Changing a minibinder against a Paenibacillus metallophosphoesterase

Target sequence: MNMNTTEVLSPDSVLVQREGNIASDMDGEKVMLNVKNGKYYNLGEVGGEIWEALASPVSIRQIAGKMQEIFEVPAEVAQQDVIDFVQNLLNEDLVSIVSGP

Starting binder: MEEILKAAAESMEEVISEYLKNGGKPPEFSPVFFVPEEPGDEKYYKELLKKLYILYKEIKKRLKKKRQ

Modelled complex:
């Protein structure tokens, strides 16, 4: 049974947070509760910054640029880490892909 | 709230133990299934979040200590 999305993320993919999450900062880490599915998420420090960037429609490329500046990592590392993290958010139905700009 | 935290602790321990057993890092995503008490408001859920965070860190610390 093929239940997973077949959506492929690229640096030009644009995404945004879905509604229904309550989030707080705890010691620099973002923690979150999705009130519809009852799941708790610890997004961590880096994931918290990615999550905040997703508060408005934003591309993977834009998020990666922001992460590169904040955490002083190589551009290619930032982009791959962002893709991996955002894919996890998408798999948990915490974000949605915006069709077009 | 106490029953939600007990269920969360069991789920957290299982998830974190599985990742540590396989040589991985504990997941940044630690999904925990629980049934929210009806009805909750934002203040209630933020307090729950704080308790879940403390619980997660304590379990993670304990389980990493066992593996070292």
């Amino acid at each position: 049974m093929n239940m997973n999305t077949t959506e492929v993320l690229s640096p030009d993919s644009v995404l945004v947070q879905r509604e229904g999450n309550i989030a707080s900062d705890m010691d620099g880490e973002k923690v979150m509760l999705n009130v519809k599915n009852g799941k708790y998420y610890n997004l961590g420090e880096v994931g918290g910054e990615i999550w905040e960037a997703l508060a408005s429609p934003v591309s993977i490329r834009q998020i990666a640029g922001k992460m590169q500046e904040i955490f002083e990592v190589p551009a290619e590392v930032a982009q791959q880490d962002v893709i991996d993290f955002v894919q996890n958010l998408l798999n948990e139905d915490l974000v949605s892909i915006v069709s077009g700009p | 709230m106490e029953e939600i935290l007990k269920a969360a602790a069991e789920s957290m321990e299982e998830v974190i133990s599985e990742y540590l057993k396989n040589g991985g890092k504990p997941p940044e995503f630690s999904p925990v299934f629980f049934v929210p008490e009806e009805p909750g408001d934002e203040k209630y859920y933020k307090e729950l979040l704080k308790k879940l965070y403390i619980l997660y860190k304590e379990i993670k610390k304990r389980l990493k200590k066992k593996r070292q």

The site spans the target's strands, including Ile22, Val31, Leu33, Tyr40 and Tyr41, a loop bearing Asp27, and a helix bearing Phe85, Asn88 and Leu89. The 68-residue binder meets it with two helices and the loops and short strand between them. Every structure here, and every gain, loss or tie, is computed rather than measured.

Step 1. Binder Pro31, in the strand, grazes target Lys39 and Tyr40; Phe33 rests on target Lys39; and Tyr45, in the second helix, covers target Ile22, Leu33 and Val35. Does changing proline 31 to leucine, phenylalanine 33 to arginine and tyrosine 45 to phenylalanine affect binding at all?

Prediction: Not really, so the start remains the working design. Arg33 finds no steady partner, while Phe45 keeps all three contacts, suggesting that the ring matters more than the hydroxyl.

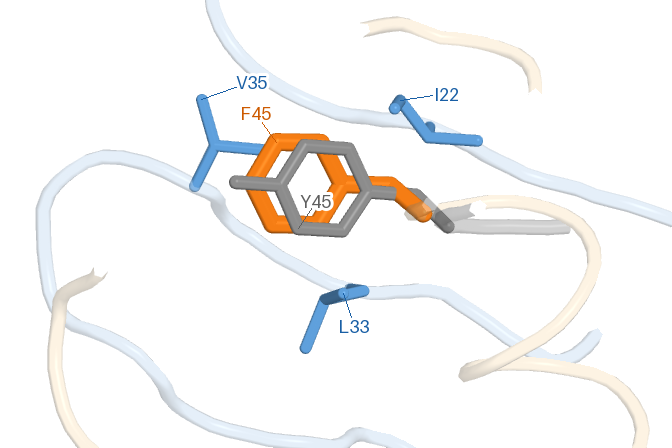
Tyrosine 45 to phenylalanine beside target Ile22, Leu33 and Val35, with the old side chain gray, the new one orange and target residues blue. Here and below, any dashes link polar atoms that lie close in one sampled model; the discussion ignores those that don't recur across predictions.

Step 2. Binder Leu49, in the second helix, nestles among target Ile22, Ala23, Val31, Met32 and Tyr40. Does leucine 49 to glutamine, with tyrosine 45 to phenylalanine, make the association less stable?

Prediction: Yes, it becomes less stable, with no reliable pose, and both changes are dropped. Since Phe45 was tolerated before, the likelier culprit is a polar amide in a greasy patch.

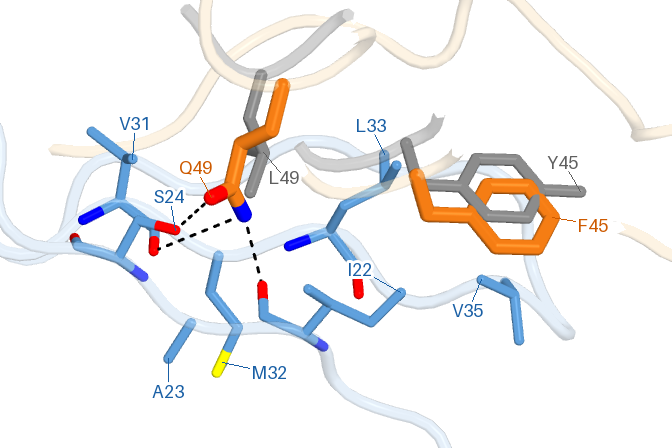
Leucine 49 to glutamine and tyrosine 45 to phenylalanine near target Ile22, Val31 and Leu33.

Step 3. Binder Phe29, in a loop, touches target Tyr41, Leu43, Phe85, Asn88, Leu89 and Leu94. True or false: phenylalanine 29 to methionine would boost affinity.

Prediction: False; affinity stays level and the change is not kept. Methionine misses target Leu43 and Leu94 but reaches the rest, so a flexible hydrophobic chain apparently serves as well as a ring.

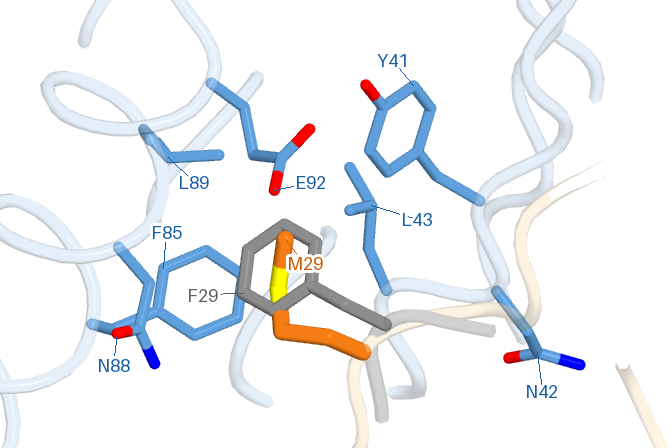
Phenylalanine 29 to methionine among target Tyr41, Phe85, Asn88 and Leu89.

Step 4. Binder Phe34, in a loop, lies against target Leu33, Gly38 and Lys39, while Leu48, in the second helix, brushes target Leu33. Do phenylalanine 34 to tryptophan and leucine 48 to alanine render the binder less effective?

Prediction: Yes, less effective, and the pair is discarded. The pose becomes uncertain; the larger ring may crowd the target, or alanine may leave a gap.

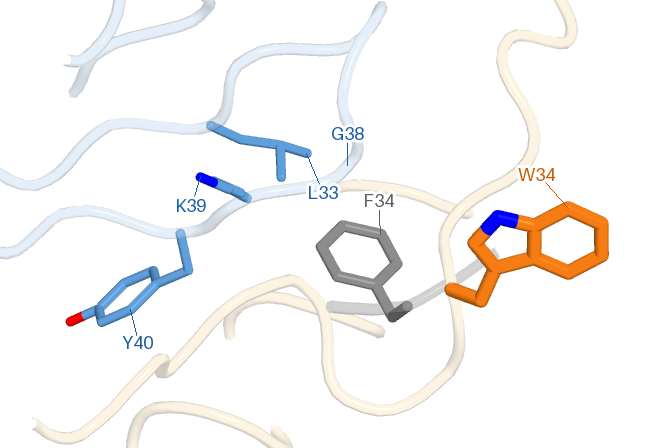
Phenylalanine 34 to tryptophan, laid onto the earlier pose, near target Leu33, Gly38 and Lys39.

Step 5. Binder Phe29 occupies its pocket by target Phe85, and Phe33 rests on target Lys39. If you tried phenylalanine 29 to glutamate and phenylalanine 33 to serine, what would you anticipate?

Prediction: A steep decline, so neither stays. No dependable pose emerges. Position 33 has already tolerated losing its ring, which points toward the cost of burying a charge at 29.

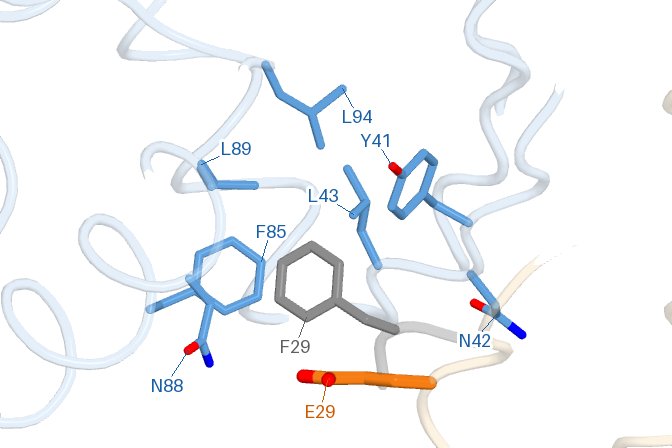
Phenylalanine 29 to glutamate near target Tyr41, Leu43, Phe85 and Leu89.

Step 6. Binder Pro36, in a loop, has no steady target contact. Does proline 36 to isoleucine give better affinity than the working design has?

Prediction: No, about equal, and proline stays. Isoleucine reaches target Val35 and Gly38, but binder Phe34 loses target Lys39, perhaps offsetting the gain.

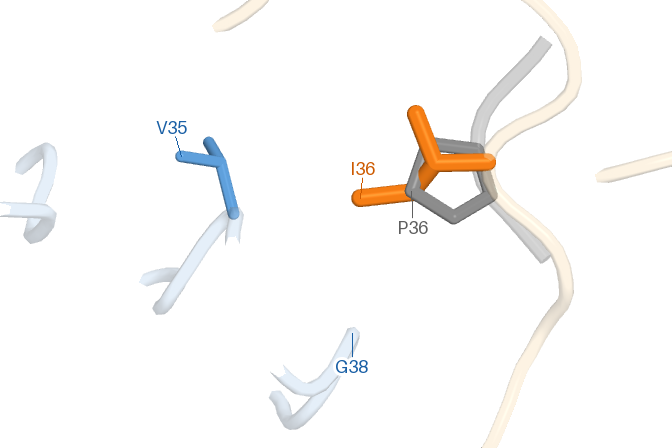
Proline 36 to isoleucine beside target Val35 and Gly38.

Step 7. Binder Val32, in the strand, sits against target Tyr40. Does valine 32 to tyrosine do anything to binding?

Prediction: Yes, it weakens it, and valine stays. The model cannot place this binder with confidence; a large ring may not fit where the strands meet.

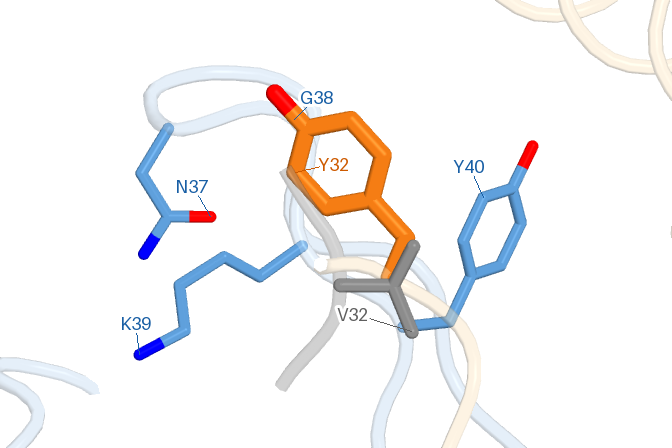
Valine 32 to tyrosine near target Lys39 and Tyr40.

Step 8. Binder Glu28, in the loop, skims target Asn42, Leu43 and Gly44, and Ser30, in the strand, skims target Tyr40 and Asn42. Do glutamate 28 to methionine and serine 30 to valine destabilize the association?

Prediction: No, it becomes more stable, and this is the new working design. Both new residues touch the target only lightly, though binder Leu48 now settles on target Leu33. Valine's preference for strands may help, but the two changes cannot be separated.

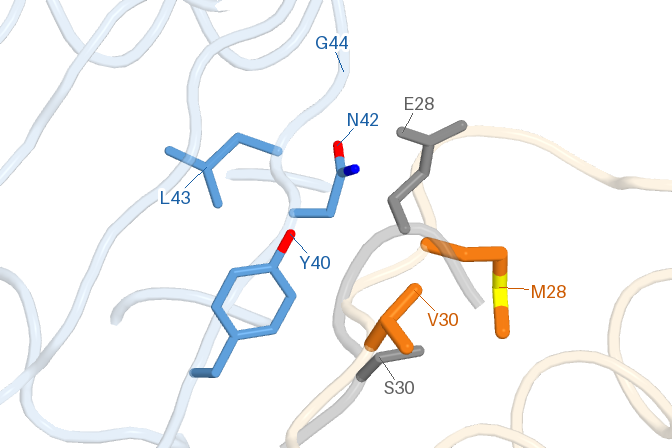
Glutamate 28 to methionine and serine 30 to valine near target Tyr40 and Asn42.

Step 9. Binder Met12, in the first helix, leans on target Tyr40, and Met28 grazes target Asn42. True or false: methionine 12 to glutamate with methionine 28 to isoleucine would raise affinity.

Prediction: False; affinity falls, and both are dropped. Ile28 gains target Tyr41 and Asn88, while Glu12 has no steady partner. A charge may suit position 12 poorly, though either change could be responsible.

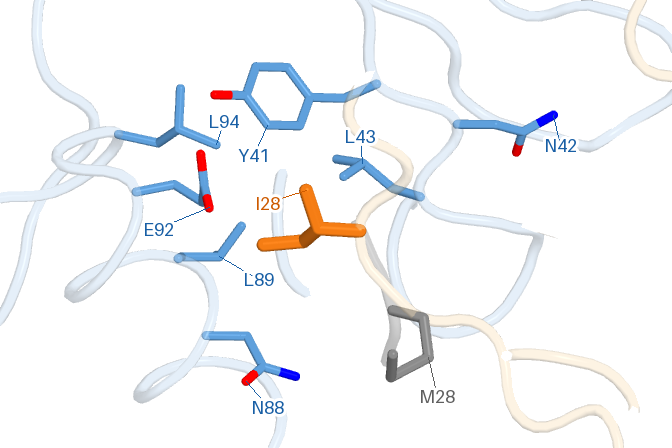
Methionine 28 to isoleucine near target Tyr41 and Asn88, with the old binder laid onto the new pose.

Step 10. Binder Val30 lightly touches target Tyr40 and Tyr41, Glu42 in the second helix grazes target Ile22, and Leu48 meets target Leu33. Do valine 30 to lysine, glutamate 42 to arginine and leucine 48 to phenylalanine make the binder less effective?

Prediction: Yes, far less, and none is kept. With no trustworthy pose, added positive charge and extra bulk at 48 are both plausible causes.

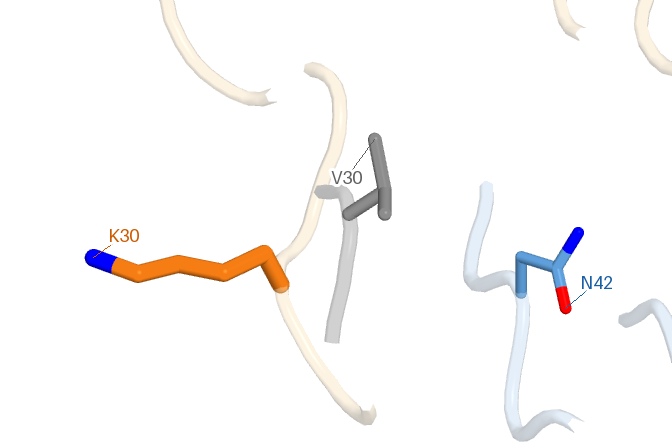
Valine 30 to lysine beside target Asn42.

Step 11. Binder Tyr45 and Leu48 share target Leu33, and Leu52, further along the helix, touches target Tyr40. What would you expect from tyrosine 45 to asparagine, leucine 48 to isoleucine and leucine 52 to alanine?

Prediction: A sharp decline, leaving the working design unchanged. The pose is unresolved, probably because the helix gives up much of its hydrophobic face.

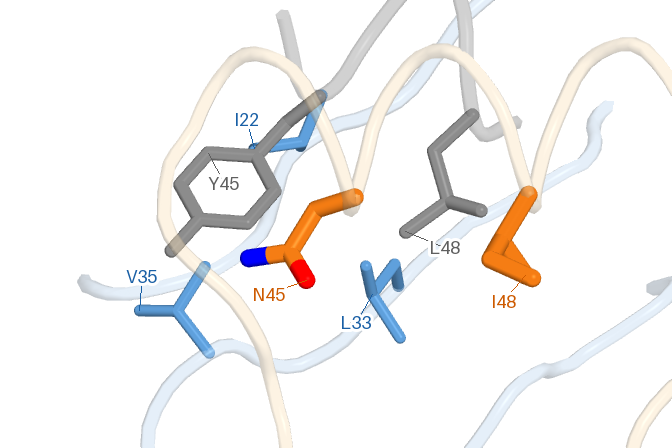
Tyrosine 45 to asparagine and leucine 48 to isoleucine near target Ile22, Leu33 and Val35.

Step 12. Binder Glu42 grazes target Ile22, Leu49 fills its hydrophobic patch, and Lys57, on the same helix, forms a salt bridge with target Asp27. Do glutamate 42 to arginine, leucine 49 to arginine and lysine 57 to arginine improve on the working design's affinity?

Prediction: No, affinity is far poorer, and all are dropped. No firm pose appears. Arginine could in principle keep the salt bridge, so a buried charge at 49 is the stronger suspect.

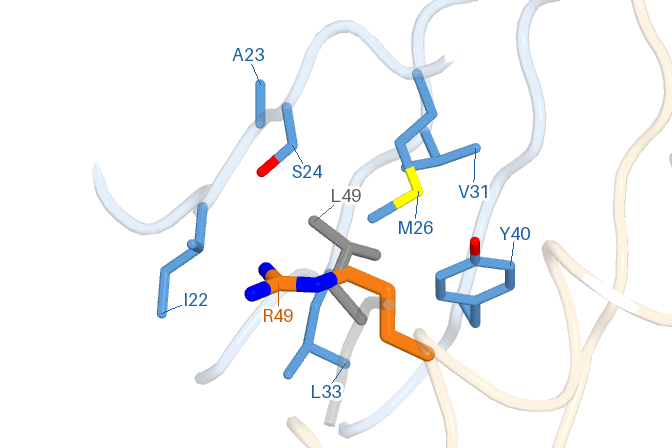
Leucine 49 to arginine near target Ile22, Val31 and Tyr40.

Step 13. In the working design, binder Phe29 contacts target Tyr41 and Glu92, Val32 contacts target Tyr40, and helical Lys50 lies along target Met26. Do phenylalanine 29 to arginine, valine 32 to methionine and lysine 50 to glutamate affect binding?

Prediction: Yes, they weaken it greatly and are discarded. The placement is unreliable and no single cause stands out, though a charge at 29 again accompanies a large loss.

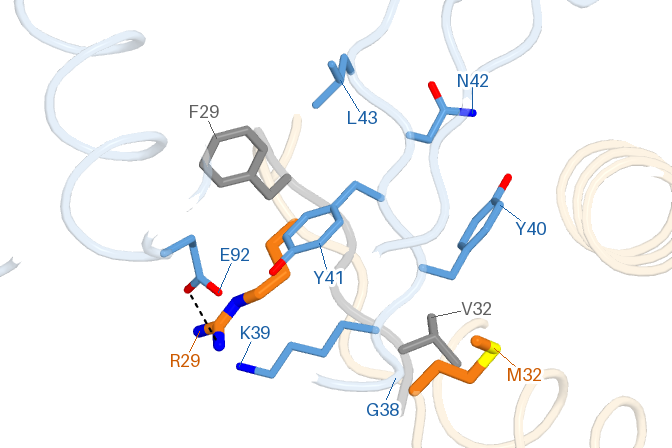
Phenylalanine 29 to arginine and valine 32 to methionine near target Tyr40, Tyr41 and Glu92.

Step 14. Along the second helix, binder Lys46 and Leu49 both touch target Ile22, and Tyr56 touches target Asn42. Do lysine 46 to leucine, leucine 49 to glutamate and tyrosine 56 to glutamate make the association less stable?

Prediction: Yes, much less stable, so none stays. There is no convincing pose. Every polar replacement for Leu49 has accompanied a loss, suggesting a need for hydrophobicity, although none came alone.

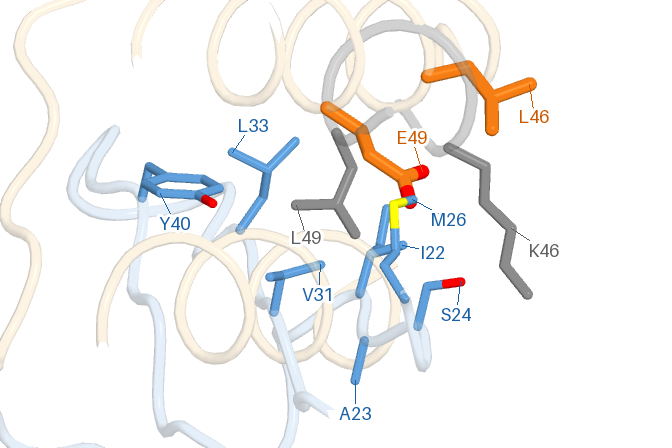
Leucine 49 to glutamate and lysine 46 to leucine, laid onto the earlier pose, near target Ile22, Val31 and Tyr40.

Step 15. Binder Phe29 touches target Tyr41 and Glu92, Pro31 skims target Lys39 and Tyr40, and Phe33 rests on target Lys39. True or false: phenylalanine 29 to methionine, proline 31 to isoleucine and phenylalanine 33 to serine would boost affinity.

Prediction: True, affinity rises, and all three enter the working design. Met29 reaches target Tyr41, Leu43, Phe85, Asn88 and Leu89; Ile31 meets target Lys39, Tyr41 and Glu92; Ser33 makes only slight contact. Binder Val30 gains a backbone hydrogen bond to target Asn42, while binder Met12 loses target Tyr40. Replacing proline may help the strands pair, but the credit belongs to the set.

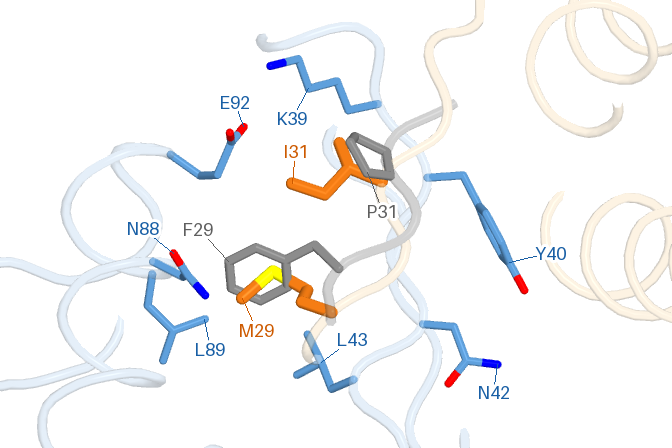
Phenylalanine 29 to methionine and proline 31 to isoleucine near target Lys39, Leu43, Leu89 and Glu92.

Step 16. Binder Pro36 now touches target Val35 and Gly38. Does proline 36 to isoleucine render this binder less effective?

Prediction: No, far more effective, and the change is kept. Isoleucine adds target Leu33 to those contacts. Binder Met12 and Phe34 both engage target Tyr40, though Phe34 gives up packing on target Leu33 and Gly38, and binder Ile31 loses target Lys39. This change was neutral in step 6, so the remodelled strand probably positions the loop to benefit.

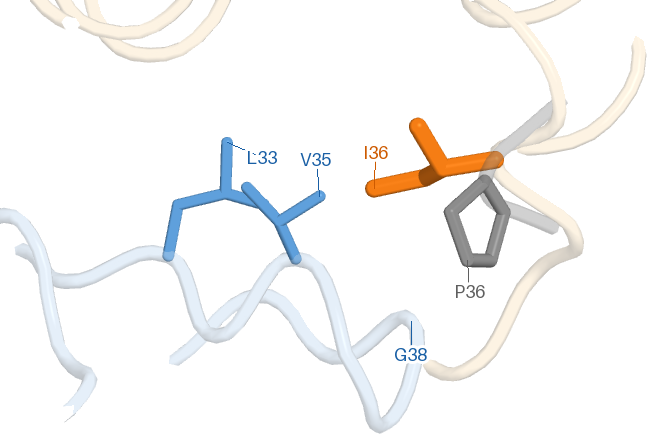
Proline 36 to isoleucine against target Leu33, Val35 and Gly38.

Step 17. Binder Lys66, near the end of the second helix, has no steady target contact. What would you anticipate from lysine 66 to leucine?

Prediction: Essentially no change, and lysine stays. Leucine also finds no partner, presumably being too far from the site.

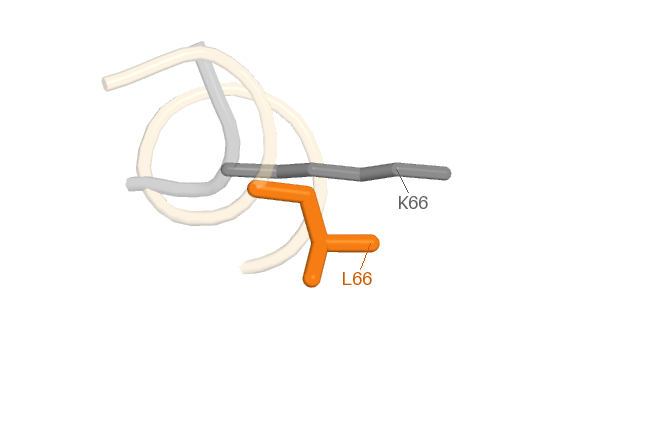
Lysine 66 to leucine, with no target residue close enough to draw.

The best design comes from step 16 and is predicted to bind far better than the start, with a confidently modelled interface. It carries Met28, Met29, Val30, Ile31, Ser33 and Ile36.

Final binder: MEEILKAAAESMEEVISEYLKNGGKPPMMVIVSFVIEEPGDEKYYKELLKKLYILYKEIKKRLKKKRQ

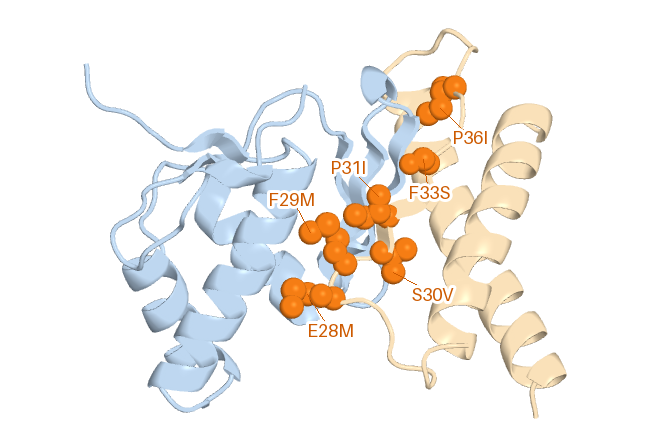
The final complex, with the target pale blue, the binder pale orange and side chains that differ from the start as orange spheres.

The predictions favor a binder strand whose backbone at 30, 32 and neighboring 34 hydrogen-bonds to target Asn42, Tyr40 and Gly38, with compact, branched hydrophobic side chains at 30 to 32. Binder position 29 suits methionine or phenylalanine in the pocket by target Tyr41 and Phe85. Isoleucine at 36, against target Leu33 and Val35, helps once the strand is remodelled, and position 33 needs no ring.

On the second helix, the models favor an aromatic ring at 45 and leucines at 48, 49 and 52 over the target's hydrophobic strands, with binder Tyr53 and Lys57 supplying polar partners for target Asp27. They argue against charges at 29, polar residues at 49, a bulky ring at 32 and stripping the helix's hydrophobic face, though most of these warnings rest on combined changes.